Variants of a helical minibinder against a Cystobacterineae response regulatory domain

Target, a response regulatory domain-containing protein from Cystobacterineae: MSLPTTEELIPVLGPDAKERTERSDELKVEPVRSAVLVVEDDPSHREILVEMLAGWGYEPLPVGSAEEAEFAVRNKRMDAAIVDVFLPGRSGATLMSRLRERFPQAVLIGVSAMSDSAMARKCKGLGADLFIGKPLNPERLSEALQSKHTSWH

Starting minibinder, 71 residues: PSRKYRGWTEEEKRREVRIIIRRMSLILTYMIYMLEDARRKGAGLEKARRIVRFFRRQYRRLERELEEVLA

Predicted structure:
Amino acid sequence: MSLPTTEELIPVLGPDAKERTERSDELKVEPVRSAVLVVEDDPSHREILVEMLAGWGYEPLPVGSAEEAEFAVRNKRMDAAIVDVFLPGRSGATLMSRLRERFPQAVLIGVSAMSDSAMARKCKGLGADLFIGKPLNPERLSEALQSKHTSWH
Amino acid sequence: PSRKYRGWTEEEKRREVRIIIRRMSLILTYMIYMLEDARRKGAGLEKARRIVRFFRRQYRRLERELEEVLA
């Protein structure tokens, strides 16, 4: 399986007439961006999620393990997390419950390549707001991140 | 010569190959999502080139891993 070249994409994207890299002279106090922890052990999938989040204006906090996740948020705010709960052992589910304790108002999203209803219920019982199977549909992920944890729990 | 998979059984290697292929398939799906999103937002060819380069890099990383398993 090979990825398309740039030339193969021209008909899909239409004429390249309007986009250009323009210098912006307006600056530049950058707004505080919502921080989104990304816990994913596959480096390629992790970087894909980082690219999606950054493109949507979030600040991604990528880590490869539950242990790295706990360290990364020790001294940081976290507004949302995307956690692969199908990690070796029980580390994804345990992390979810600890993140909910630490960040009661964060949007917590469990993800897994093995998507079944029992795992979804388990993740929600551990504090997740949503469970999404891989591949993560961007519209569904964006909607989940824009939802507020409005829990009166 | 690959050292990461030295000592793995043939069954372990076959399982790893299936995992890597699934990950490669996810990359293609995500690239299509991002190109369609860019098109809907009126992005031009420069943005599309950036997206394709990004995903080619991720895909090549997995190709190298696959080659190591099969070596």
């Amino acid at each position: 399986m090979s990825l398309p070249t740039t030339e193969e994409l021209i008909p899909v994207l239409g004429p390249d007439a309007k986009e250009r890299t323009e210098r912006s002279d307006e600056l530049k106090v950058e707004p505080v961006r919502s921080a989104v922890l990304v816990v994913e052990d596959d480096p390629s999938h992790r970087e894909i999620l980082v690219e999606m989040l950054a493109g949507w204006g979030y600040e991604p906090l990528p880590v490869g393990s539950a242990e790295e996740a706990e360290f990364a948020v020790r001294n940081k705010r976290m507004d949302a997390a995307i956690v692969d709960v199908f990690l070796p052992g029980r580390s994804g589910a345990t992390l979810m419950s600890r993140l909910r304790e630490r960040f009661p108002q964060a949007v917590l999203i469990g993800v897994s390549a093995m998507s079944d209803s029992a795992m979804a219920r388990k993740c929600k019982g551990l504090g997740a707001d949503l469970f999404i199977g891989k591949p993560l549909n961007p519209e569904r992920l964006s909607e989940a991140l824009q939802s507020k944890h409005t829990s009166w729990h | 010569p690959s050292r990461k998979y030295r000592g793995w059984t043939e069954e372990e290697k076959r399982r790893e190959v299936r995992i890597i292929i699934r990950r490669m398939s996810l990359i293609l799906t995500y690239m299509i999502y991002m190109l369609e999103d860019a098109r809907r937002k009126g992005a031009g060819l420069e943005k599309a080139r950036r997206i394709v380069r990004f995903f080619r890099r991720q895909y090549r990383r997995l190709e190298r891993e696959l080659e190591e398993v099969l070596a």

The site on the target had a nonpolar center, formed by the helical residues I48 and M52 and the loop residues P135 and L136. Around it lay the polar S44, H45 and N137 and the acidic D42, E47 and E51. The binder's first helix presented R23, L26, Y30, Y33 and M34 to this surface, and its second presented F54, F55, Q58, R61 and L62. All structures, and all gains or losses in binding, were computed rather than measured.

Round 1 combined R23M, Y30H and Y59F, and was predicted to diminish binding greatly. In the starting binder, R23 formed a salt bridge with target D42, while Y30 lay in the nonpolar center and hydrogen-bonded to target H45 and the backbone of L136. Y59, on the second helix, had no stable contact. The variant could not be placed reliably. Losing the charge and shrinking the central ring were both plausible causes, but their effects could not be separated.

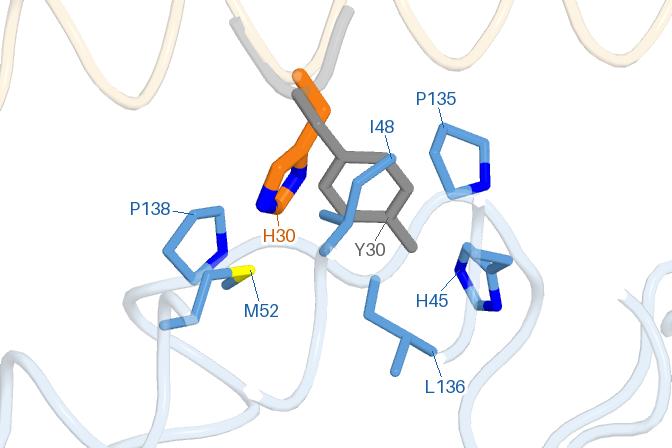
Y30H overlaid on the earlier pose near target H45, I48, M52, P135 and L136, with the old side chain gray, the new one orange and target residues blue. The close-ups each come from a single predicted structure, whose polar contacts are dashed; the text counts only contacts that most of the models share.

In round 2, E46G, R50M and F54P on the second helix were expected to reduce affinity. Binder E46 had no regular partner, but R50 had paired with target E51, and F54 had rested against E47, I48 and E51. No trustworthy pose emerged. Proline and glycine both tend to destabilize helices, so the damage may have extended beyond the side chains replaced. The starting design remained the parent sequence.

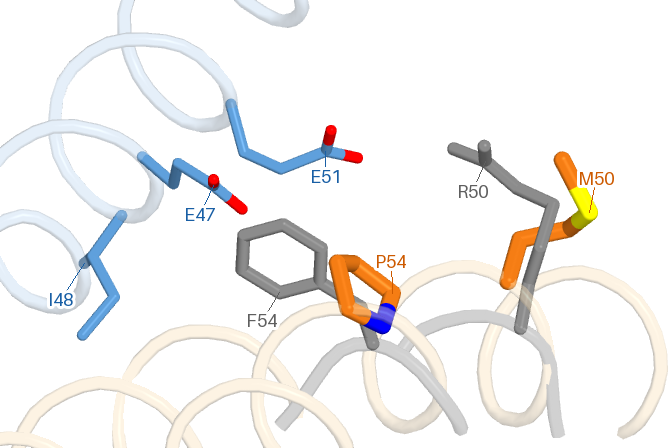
F54P and R50M superimposed on the earlier pose, with target E47, I48 and E51.

Round 3 made the single replacement Y33W, which was predicted to be deleterious. The tyrosine, on the first helix, had lain against target N137 and P138. With tryptophan, the binder's placement became uncertain, and the change was dropped. Aromatic character alone was apparently insufficient here, perhaps because the larger ring fitted this edge of the site poorly.

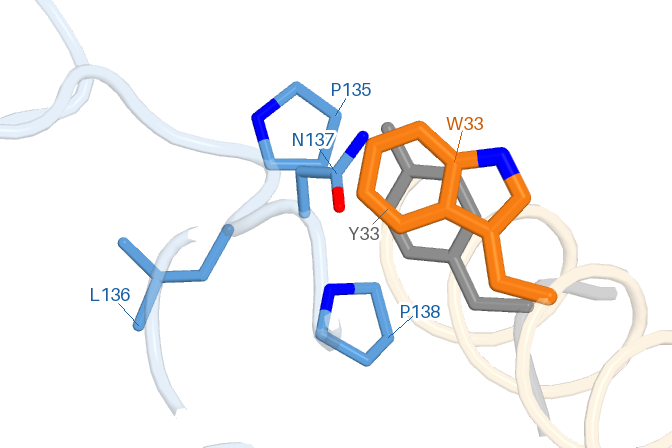
Y33W beside target P135, L136, N137 and P138.

R61T, in round 4, was predicted to be neutral. The second-helix arginine had formed a salt bridge with target E47, whereas threonine found no lasting partner. The binder also shifted, and its Q58 stopped packing against target S44. The bridge therefore seemed dispensable in this setting, as ion pairs exposed to water often are. The parent sequence kept R61.

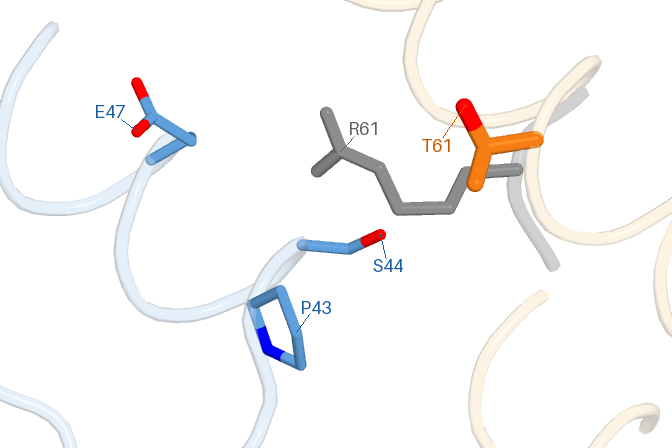
R61T with target P43, S44 and E47.

Round 5 introduced L62K and was predicted to boost binding greatly. Leucine at this second-helix position had leaned on target S44, while lysine formed a salt bridge with the loop residue D42. A flexible, positive side chain probably suited this polar, acidic rim better than a hydrocarbon did. The gain came even though binder E65 now sat close to the like charge of D42. K62 entered the parent sequence.

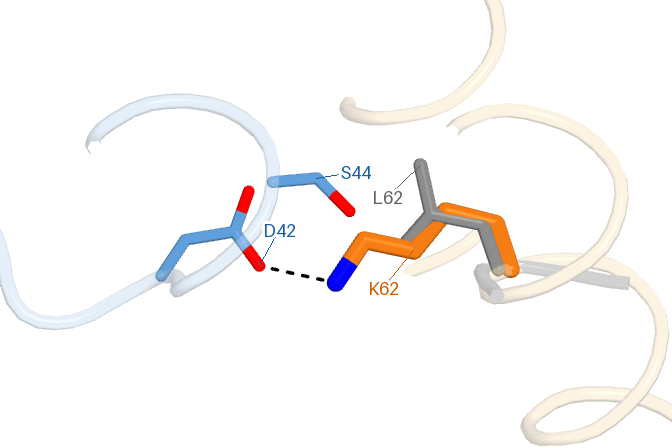
L62K with target D42 and S44.

With D37L, F54W and R61M, the round 6 variant was predicted to bind far more weakly. Binder D37 had only grazed target W56, and the leucine met L13 instead. W54 retained the phenylalanine's contacts with target E47 and I48 but not E51, while M61 gave up the E47 salt bridge and merely brushed S44. The binder moved, and its Q58 no longer packed against E47. Since losing that bridge had been tolerated in round 4, the other replacements were likelier suspects, though neither was tested alone. None was kept.

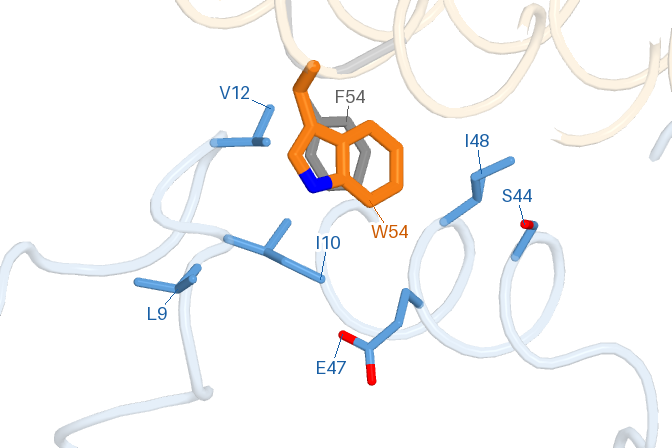
F54W, with the old binder laid onto the new pose, near target I10, S44, E47 and I48.

Round 7 brought together L26V, Y33E and K41R on the first helix, and was expected to reduce affinity sharply. Binder L26 had contacted target K134 and P135, Y33 had covered N137 and P138, and K41 had scarcely reached W56. The variant gave no dependable pose and was set aside. Exchanging the ring at 33 for a carboxylate may have removed useful packing, although the outcome belonged to the whole set.

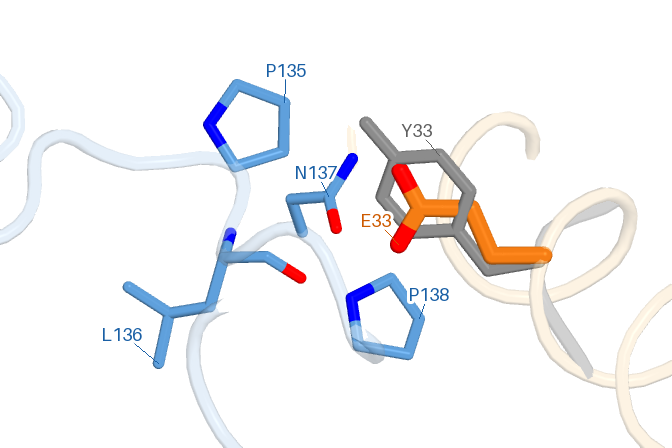
Y33E overlaid on the earlier pose, with target P135, L136, N137 and P138.

Q58E, the sole replacement in round 8, was predicted to be strongly deleterious. From the second helix, glutamine had packed against and hydrogen-bonded to target S44 and E47. Glutamate held only S44, the pose changed, and binder R61 lost its salt bridge to E47. The two side chains are nearly the same size, so the likely trouble was chemical: an amide able to donate a hydrogen bond to E47 had become a negative group that would repel it. Q58 stayed.

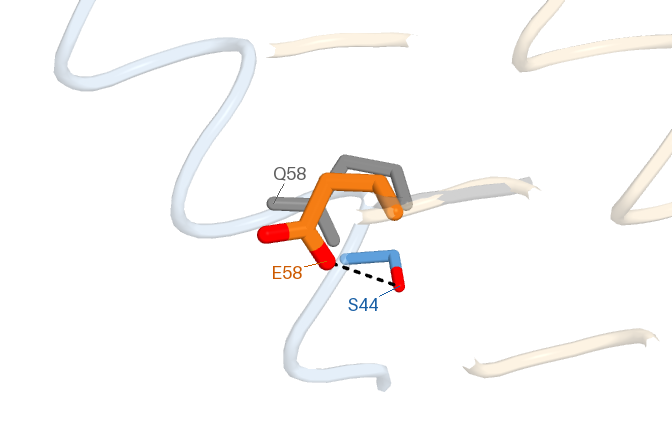
Q58E and target S44, with the old binder superimposed on the new pose.

In round 9, L26D was expected to enhance affinity. The first-helix leucine had touched target K134 and P135, and aspartate kept only the P135 contact. A negative charge might have been favorable in the neighborhood of K134, but no salt bridge appeared, so the contacts did not explain the gain. D26 joined K62 in the parent sequence.

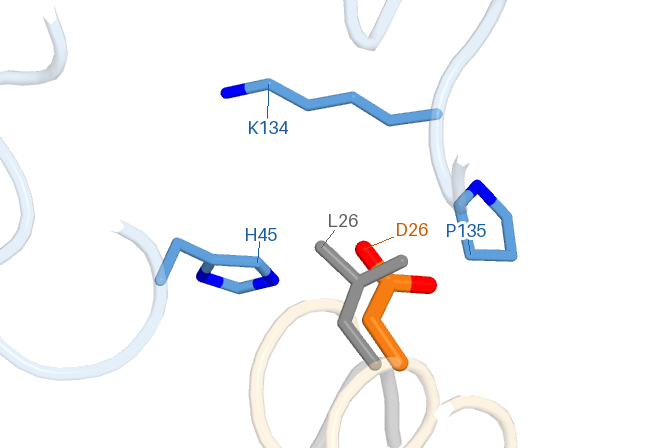
L26D with target H45, K134 and P135.

Round 10 tested I27V, which was predicted to leave binding about the same. Isoleucine, on the first helix, had made only glancing contact with target S44 and I48, and the shorter valine just reached I48. Binder R23 also lost its salt bridge with target D42. Neither the extra methyl group nor that bridge appeared essential, possibly because binder K62 also served D42. The parent sequence was unchanged.

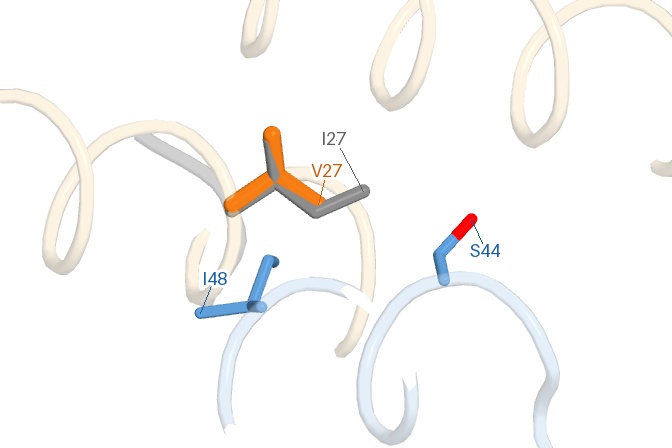
I27V near target S44 and I48.

D26I, Y33R and R40K, made together in round 11, were predicted to diminish binding substantially. I26 touched target P135 as aspartate had. R33 kept contact with P138 and hydrogen-bonded to the P135 backbone, but lacked the tyrosine's packing against N137. K40 only skimmed target E139, with which arginine had formed a salt bridge. Any of these could have contributed, and all were discarded.

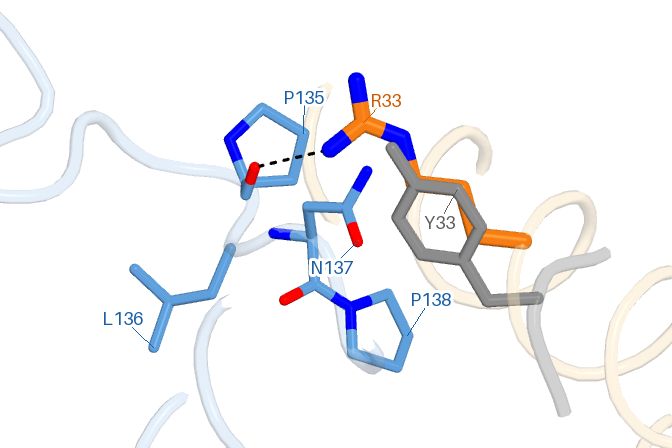
Y33R beside target P135, L136, N137 and P138.

The round 12 variant carried R3P, I32G and D37E and was predicted to bind more tightly. Binder position 3, in a loop, and position 32, in the first helix, had no stable target contact before or after. D37 had none in this parent sequence either, but E37 hydrogen-bonded to target W56 in a shifted pose. Glutamate's extra methylene may have supplied the necessary reach, although indirect effects of the other replacements could not be excluded. All three were carried forward.

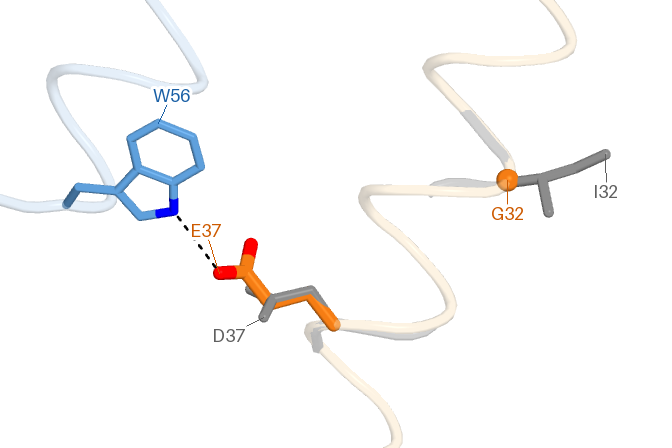
D37E and I32G with target W56, the old binder laid onto the new pose.

Round 13 made I19T, with no appreciable change expected in affinity. Neither isoleucine nor the smaller, more polar threonine engaged the target from this part of the first helix. Although the pose moved, the position seemed to lie outside the working interface, and I19 was retained.

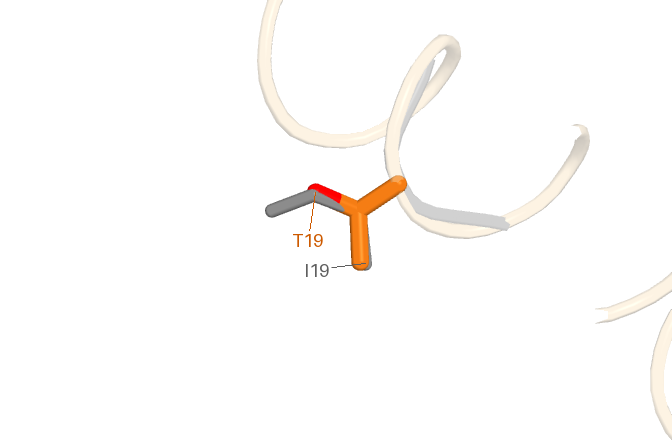
I19T, with no target residue near enough to be drawn.

A43D, in round 14, was predicted to be neutral. This binder loop position had no persistent target contact as either alanine or aspartate. The binder settled somewhat differently, but the added charge found no partner, and the replacement was not adopted.

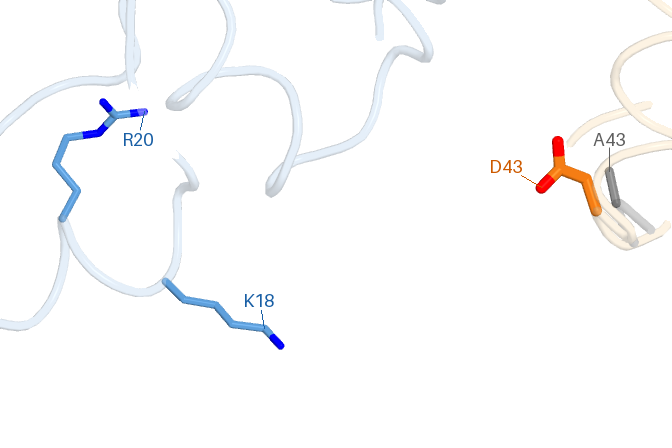
A43D with target K18 and R20.

In round 15, R56D was predicted to preserve binding at about the same level. The second-helix arginine had made no steady contact, while aspartate lay against target L3. That contact, near the start of the target chain and outside the main site, offered no charge pairing and apparently added little. The parent sequence kept R56.

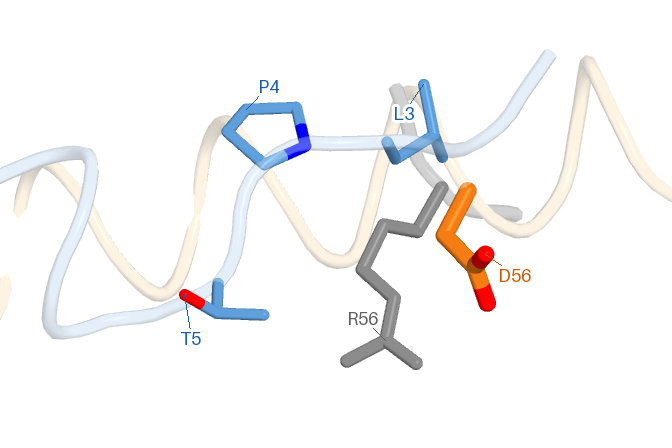
R56D with target L3, P4 and T5.

The round 16 replacement, Y59S, was expected to leave affinity essentially unchanged. Neither side chain made a sustained contact with the target, though the pose shifted. Removing a whole ring here was tolerated right next to the sensitive binder Q58, probably because consecutive residues in a helix point in different directions. Y59 remained.

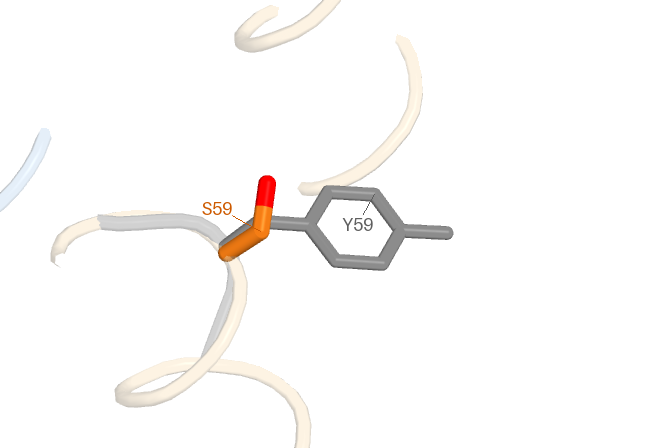
Y59S, with the old binder overlaid on the new pose and no target residue close enough to show.

Round 17 combined Y30W, R49K and Y59F, and the variant was predicted to bind much more weakly. Binder positions 49 and 59 had no stable target contacts in either form. W30 covered the same target residues as tyrosine and kept the hydrogen bond to the L136 backbone, but lost the one to H45. The binder shifted, and its R23 gained contacts with H45 and a salt bridge to target D41, without rescuing the outcome. The bulkier ring and missing hydroxyl were the most direct explanation, though Y30W was not isolated. The set was dropped.

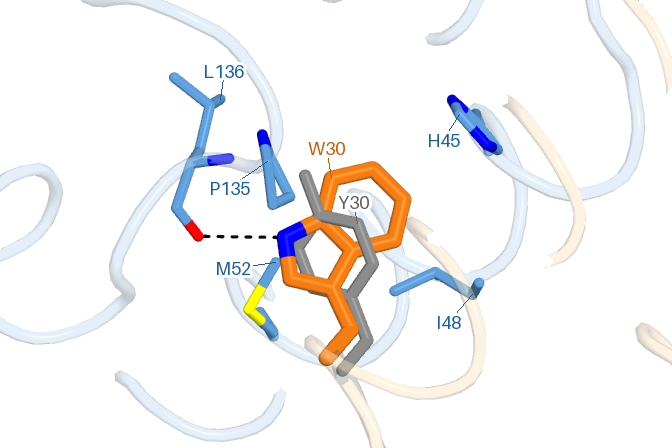
Y30W among target H45, I48, M52, P135 and L136.

For E46K, in round 18, the predicted effect was neutral. The pose changed, but neither glutamate nor lysine at this second-helix position held a target residue. With no partner to attract or repel, the sign of the charge seemed to matter little, and E46 stayed.

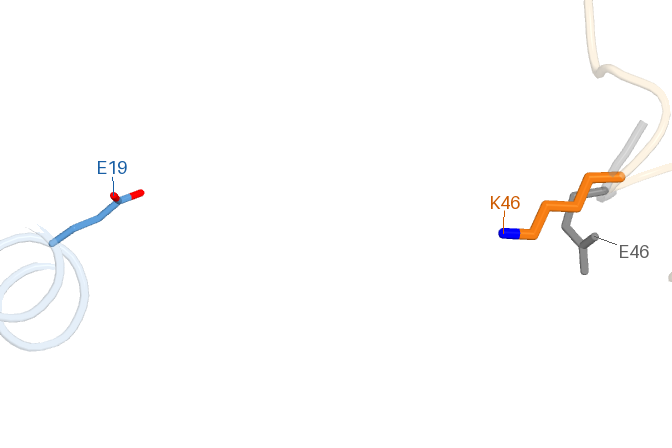
E46K with target E19.

Round 19 introduced L28F, E37G and K62R, which together were expected to reduce affinity. Binder L28 had no regular contact, whereas F28 met target M1 and L3. G37 lost the hydrogen bond to W56, and R62 preserved the salt bridge with D42. As the pose shifted, binder Q58 gained packing against target I48 and binder R61 lost packing against P43. The missing W56 bond, or glycine's flexibility within the helix, could have explained the decline, but the replacements were not separated. None was carried forward.

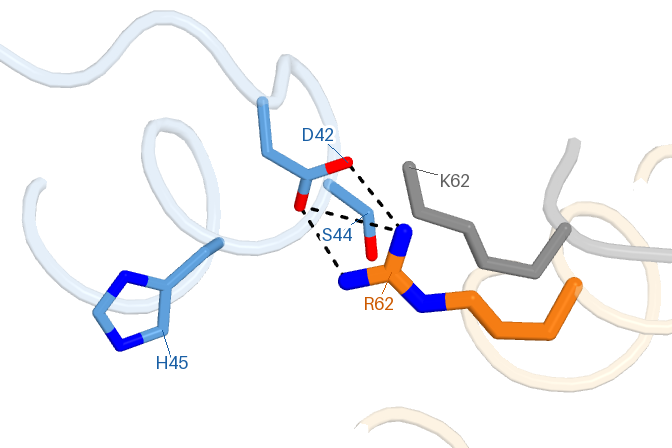
K62R with target D42, S44 and H45.

The best design overall was the parent sequence established in round 12. It carried R3P, L26D, I32G, D37E and L62K, had a confidently modelled interface, and was predicted to bind far more tightly than the starting design.

Final sequence: PSPKYRGWTEEEKRREVRIIIRRMSDILTYMGYMLEEARRKGAGLEKARRIVRFFRRQYRRKERELEEVLA

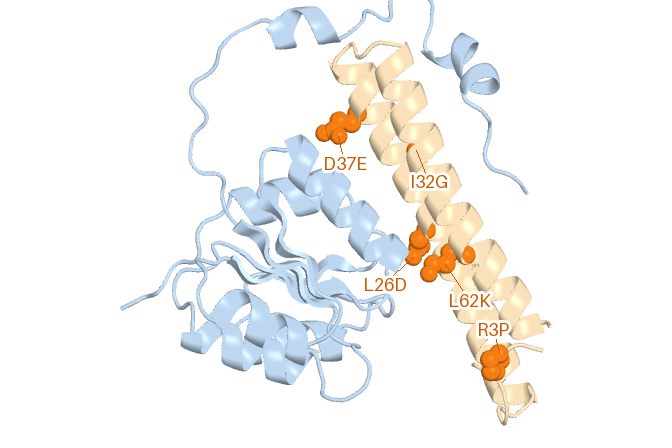
The whole final complex, with the target pale blue, the binder pale orange and the side chains that differ from the start shown as orange spheres.

Taken together, the predictions favored a binder that covered the target's nonpolar center with aromatic side chains of moderate size. Binder Y30 lay across target I48, M52 and P135 while hydrogen-bonding to H45 and the L136 backbone. Y33 covered target N137 and P138, and F54 and F55 met I48, supported by binder M34 against M52 and T29 against P135. Every variant that changed position 30, 33 or 54 was predicted to bind more weakly, including those with tryptophan, although only Y33W was tested alone.

At the acidic rim, the predictions favored a neutral amide at binder position 58, bonding to target S44 and E47, and a lysine at 62, paired with D42. Single replacements with large effects supported both. Aspartate was preferred to leucine at binder position 26, for reasons the contacts left open, and glutamate at 37 reached target W56, with support only from combined replacements. Salt bridges were not equally valuable: those from binder R23 and R61 could each be lost at little predicted cost, and those from R40 and R50 were absent from the final interface. The single replacements at binder positions 19, 27, 43, 46, 56 and 59 made little difference. The predictions argued for avoiding a negative charge at 58, facing target E47, and a tryptophan at 33, and more tentatively for avoiding other substitutes for the rings at 30, 33 and 54, including a proline within the second helix.